The target, a fibronectin type-III domain-containing protein from Aculeata: MGGGGSVQMPTGKPIITSAHNTSATSIYLAWKAPSPDTIHGEFLGYRIGYKPRDKPHMEEKEVYIRNPAIDNHTIRNLQTYTQYLVSLQVFNPEGHGPATTISVMTDEGEVVPFNHPIPGIRPLT

The starting design, a 73-residue minibinder: MSEKEEMKKEIKRVVKIGKRLQKSKRGKEEVAEFEKQFEENEDNLIMRRILLQNLRLLVRIEMRRIRRAALAQ

Co-folded model of the target and the binder:
């Protein structure tokens, strides 16, 4: 009697349903799982990769979500005013499936207050 | 009015406001990348909306920067 499903990497992509900044340093991402038929093994969860779009050779930072029931995440501690390439994929014990990729920009940061110059007196440092 | 029609109207508005972006090399690159991704997602209205949201943020940031520069004079 033949075995169950094949042992291979997933072939389906998650479906991104929302992606936007939530601050100057954070991005919210929400999604749906791909069809169960495309997981091809034990559905372990999601991998999120991200990096500045203007640094294409930089290695992605990774977030592993080892709970397939989770369908959203907020990426924090990002650079301000930066387009991020964000990739989302499912994984099983054999590896990662194909990524869904989107560019999402963070907002600009706060403006530094001006010094209050007094004529003839230099500001303290 | 259909969702596709509303989206086309909104794209035209955002691009018109973003003419200042297209005066610079960086702004032209951002608009070109938006158009590429938008065309690649023809049948994915959710993805198209996300792309538009990203472009809107860029336009808002640029307008704030222009206003700040004017007030700093």
């Amino acid at each position: 009697m033949g075995g169950g499903g094949s042992v291979q990497m997933p072939t389906g992509k998650p479906i991104i349903t929302s992606a936007h900044n939530t601050s100057a340093t954070s991005i919210y991402l929400a999604w749906k799982a791909p069809s169960p038929d495309t997981i091809h093994g034990e559905f372990l969860g999601y991998r999120i990769g991200y990096k500045p779009r203007d640094k294409p050779h930089m290695e992605e930072k990774e977030v592993y979500i080892r709970n397939p029931a989770i369908d959203n995440h907020t990426i924090r501690n990002l650079q301000t005013y930066t387009q991020y390439l964000v990739s989302l994929q499912v994984f099983n014990p054999e590896g990662h499936g194909p990524a869904t990729t989107i560019s999402v920009m963070t907002d600009e940061g706060e403006v530094v207050p001006f010094n209050h110059p007094i004529p003839g007196i230099r500001p303290l440092t | 009015m259909s969702e596709k029609e509303e989206m086309k109207k909104e794209i035209k508005r955002v691009v018109k406001i973003g003419k200042r972006l297209q005066k610079s090399k960086r702004g032209k690159e951002e608009v070109a990348e938006f158009e590429k991704q938008f065309e690649e997602n023809e049948d994915n209205l959710i993805m198209r909306r996300i792309l538009l949201q990203n472009l809107r943020l860029l336009v808002r940031i640029e307008m704030r920067r222009i206003r700040r520069a004017a007030l700093a004079q």

The site is mostly beta strand, including target residues I16 to N21, Q83, L85 and T100 to M105. Target loops add R53, D54, Y81 and the acidic pair D107 and E108. The binder's third helix lays M47, I50, L57, L58 and I61 across this surface, hydrogen bonds to its backbone through N54, and meets the acidic pair with R64, R65 and R68. The second helix contributes E30. All structures and outcomes here are computed, not measured.

For E29D/E33Y, predicted binding is higher. Binder position 29 makes no steady contact either way. E33 only grazes target R53, whereas the tyrosine rests against target R53 and S103, so the added packing is the likelier cause, although this pair cannot settle that. Both mutations enter the parent sequence, the best design so far.

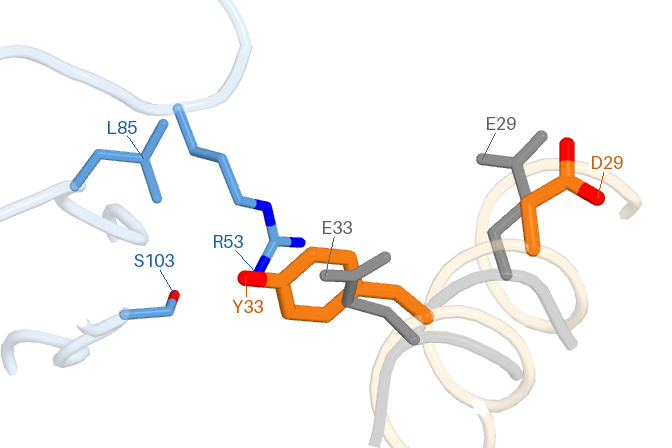
E29D/E33Y with target R53, L85 and S103; old side chains are gray, new ones orange and target residues blue. Throughout, dashed lines are the polar contacts of just the one model drawn; some don't hold up in repeat predictions, and the text doesn't count them.

Set against the parent sequence, R26H has inferior predicted binding. This second-helix arginine forms a salt bridge with target D54, while histidine just brushes target Y81. The shorter, mostly neutral side chain probably cannot replace that charge pair.

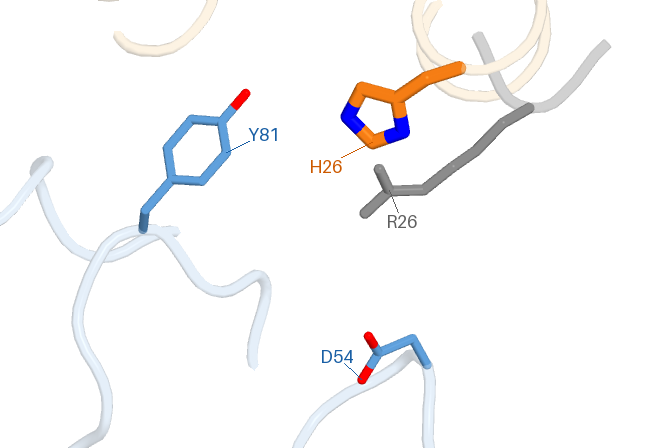
R26H with target D54 and Y81.

Bottom line on I46W/I50H: much poorer predicted binding. The tryptophan extends from target T17 to I16 and I102. The histidine gives up I50's packing against target I16 and S18 and bonds to the backbone of A19 and S103. Burying a polar ring may be costly, but the tryptophan's bulk could also be responsible.

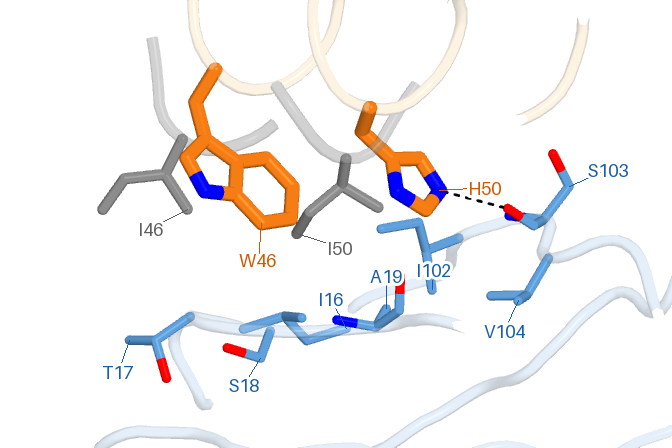
I46W/I50H with target I16 to A19 and I102 to V104.

On this prediction, I61H would make binding much weaker. Histidine keeps the isoleucine's contacts with target Y81, D107 and E108 but loses M105. An aliphatic side chain presumably suits that methionine better than a polar ring does.

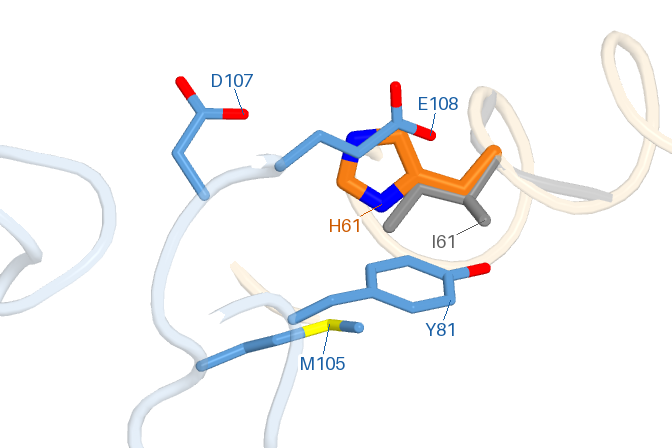
I61H with target Y81, M105, D107 and E108, the old binder laid onto the new pose.

N54L is predicted to reduce affinity sharply. The asparagine hydrogen bonds to target Q83 and the backbone of S103. Leucine's side chain can do neither, which is a plausible cause, though the variant gives no reliable pose to inspect.

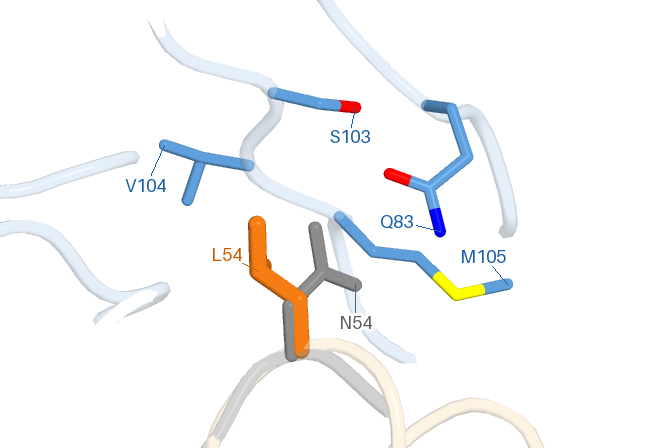
N54L laid onto the earlier design's pose, with target Q83 and S103 to M105.

With E62I, modelled binding is diminished. Both side chains only skim target Y81, so local contacts explain little. Elsewhere, binder R26 loses its salt bridge to target D54, which may contribute.

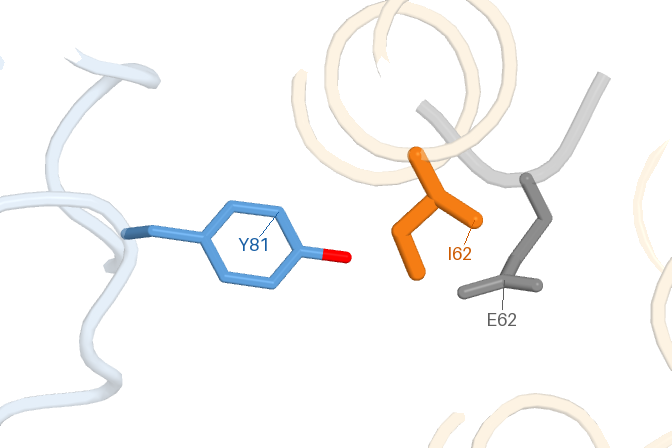
E62I with target Y81.

For M47H/R64K, computed binding is lower. Histidine sits against target I102 as methionine does, but is more polar. Lysine pairs only with target E108, where arginine's broader charged group also engages D107. Either mutation could account for the drop.

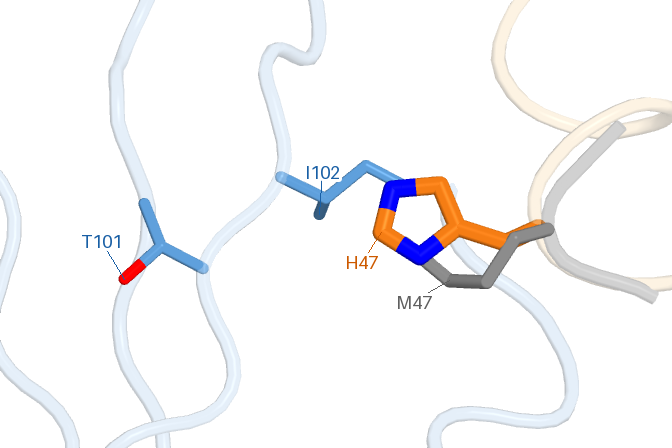
M47H with target T101 and I102.

Compared with the parent sequence, R48Q shows superior predicted binding. Neither residue at this third-helix position holds a steady target contact. Binder E30 gains contacts with target R53 and Q83 while other contacts disappear, so there is no clear structural explanation. R48Q joins the parent sequence.

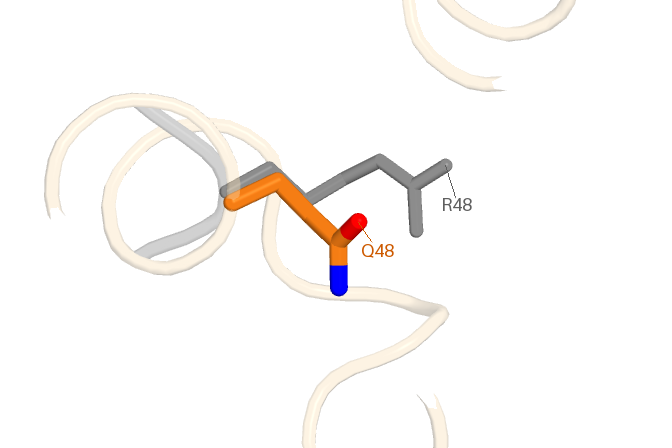
R48Q, with no target residue close enough to draw.

The verdict on L58W/I61Y is far poorer predicted binding. Tryptophan keeps the leucine's contact with target M105, and tyrosine adds hydrogen bonds to target D107 and the E108 backbone. However, the pose shifts and binder R26 loses its salt bridge, suggesting that the two large rings together do not fit the original arrangement.

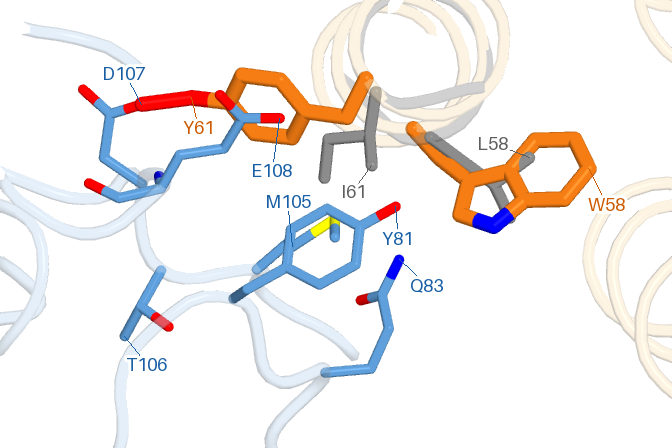
L58W/I61Y with target Y81, Q83 and M105 to E108, the old binder laid onto the new pose.

As modelled, I46V/L51I would leave binding about the same. Valine packs against target T17, which I46 only lightly touches, and binder position 51 stays on target I102. These conservative aliphatic swaps seem tolerated, but are not carried forward.

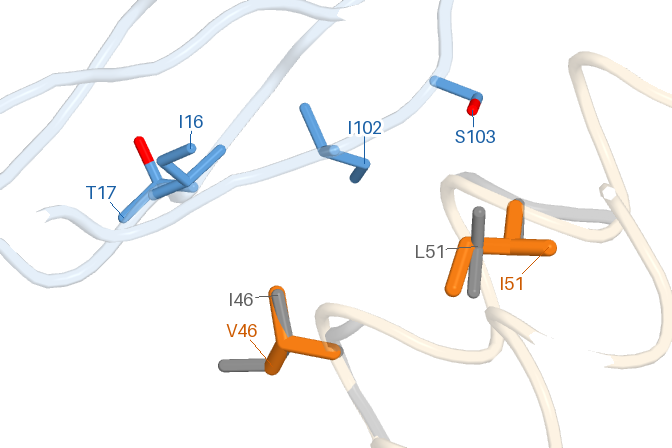
I46V/L51I with target I16, T17, I102 and S103.

R65Y is expected to reduce affinity greatly. The arginine lies against target Y81 and pairs with E108. Tyrosine instead contacts R122 and L124 near the target's C-terminus, in a shifted pose. That rearrangement may matter more than the lost charge.

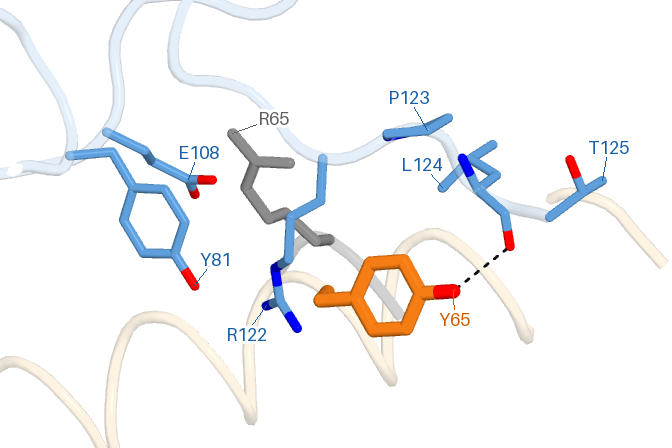
R65Y with target Y81, E108 and R122 to T125.

With E30Q, predicted binding is preserved. Glutamine gives up the salt bridge to target R53 but stays on Q83, and it removes a negative charge close to target D54. These effects may cancel, and the parent sequence stands.

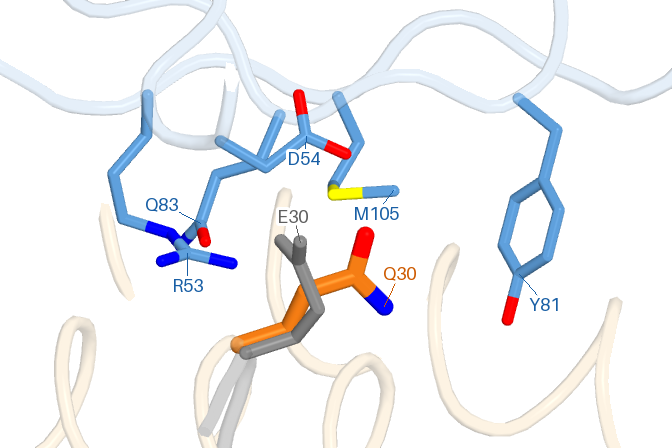
E30Q with target R53, D54 and Q83.

For E30R/R65L, computed binding is steady, so neither mutation is kept. R30 bonds to the backbone of target Y81, while binder D29 takes over the salt bridge to target R53. L65 keeps the packing against target Y81 without pairing with E108. That salt bridge therefore looks dispensable, unless R30 compensates.

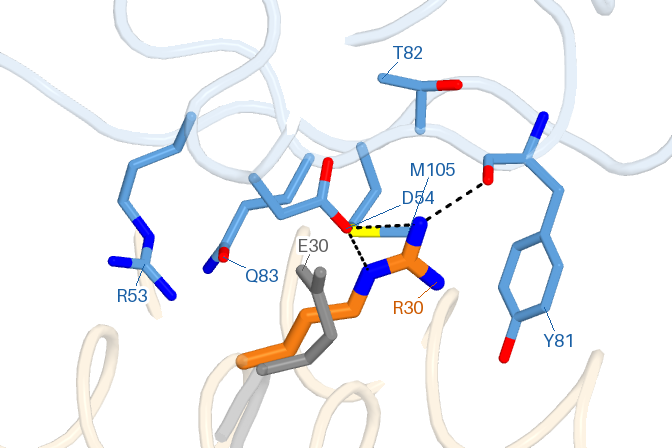
E30R with target R53, D54, Y81 and Q83.

Against the parent sequence, Y33E is far inferior in predicted binding. The tyrosine covers target R53 and L85, whereas glutamate hardly reaches R53. This reversion isolates position 33 and supports E33Y as the useful half of the first variant.

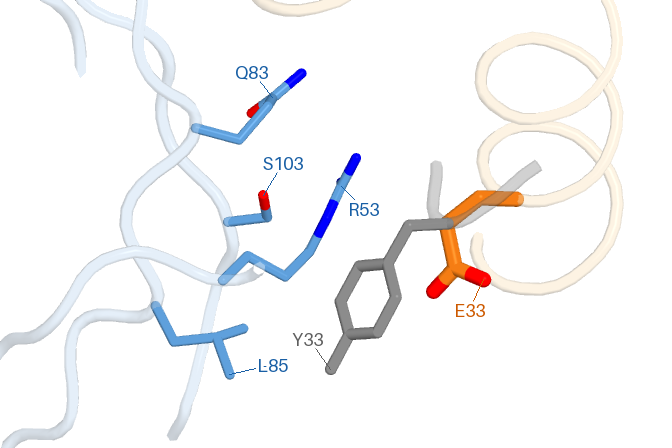
Y33E with target R53, Q83, L85 and S103.

Bottom line on F34Y/N54H: much poorer modelled binding. Tyrosine trades the phenylalanine's packing against target Q83, S103 and M105 for a hydrogen bond to Q83. Histidine still bonds to the target backbone, but the pose moves. Both replacements are larger, and either may crowd the interface.

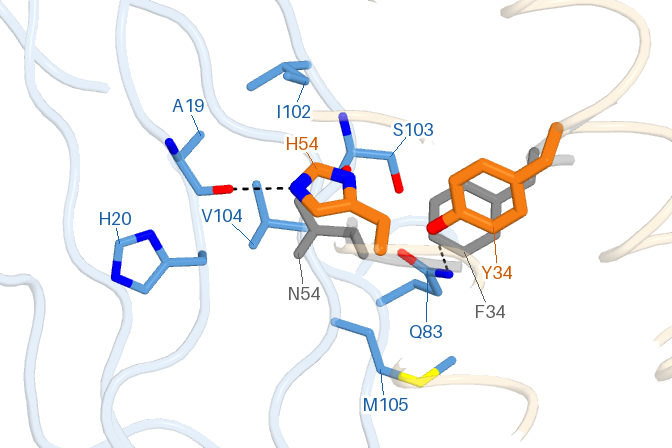
F34Y/N54H with target A19, Q83 and I102 to M105.

On this prediction, E30Y/Y33E would make binding no different. Y30 spreads over target R53, D54, T82, Q83 and M105, and hydrogen bonds to D54. E33 now forms a salt bridge with target R53 and touches Q83 and L85. Since Y33E alone is so costly, the tyrosine at 30 appears to compensate, perhaps by supplying a ring one helical turn away. The parent sequence is unchanged.

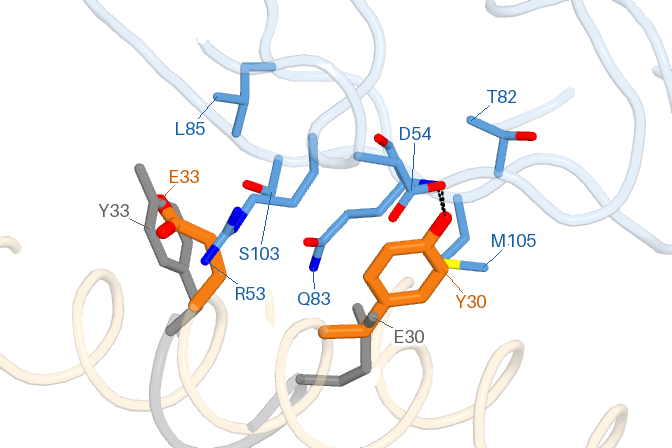
E30Y/Y33E with target R53, D54, Q83, L85 and M105.

Y33L/L71M is predicted to preserve affinity, and is not adopted. Leucine keeps the tyrosine's contacts with target R53 and L85 and adds Q83, while binder position 71 has no steady contact either way. This suggests that position 33 needs packing more than aromaticity.

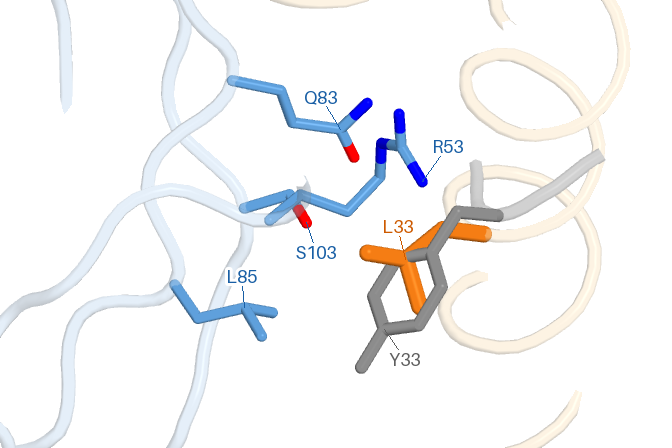
Y33L with target R53, Q83, L85 and S103.

The best design overall is E29D/E33Y/R48Q, with a confidently modelled interface and far better predicted binding than the start: MSEKEEMKKEIKRVVKIGKRLQKSKRGKDEVAYFEKQFEENEDNLIMQRILLQNLRLLVRIEMRRIRRAALAQ

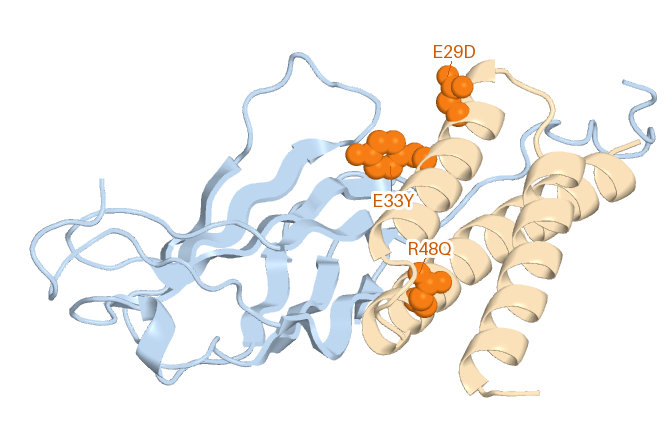
The final complex, with the target pale blue, the binder pale orange and side chains that differ from the start as orange spheres.

For this target, the predictions favor a third helix with medium-sized hydrophobic side chains: binder M47, I50 and L51 around target I102, L57 and L58 on target M105, and I61 against target Y81. Among them, binder N54 provides a small polar group that bonds to the target backbone. Binder R64, R65 and R68 complement the target's acidic loop, although leucine can serve at 65, at least alongside E30R.

On the second helix, they favor R26 opposite target D54, F34 over target Q83 and M105, and tyrosine or leucine at 33 against target R53 and L85. Binder position 30 is permissive, and glutamine is preferred to arginine at 48 for reasons the contacts leave open.

The predictions argue against leucine at binder position 54, histidine at 26 or 61, isoleucine at 62, tyrosine at 65, and glutamate at 33 without tyrosine at 30. They also discourage adding larger rings in the middle of the interface, even ones that gain hydrogen bonds, though that evidence comes mostly from paired mutations.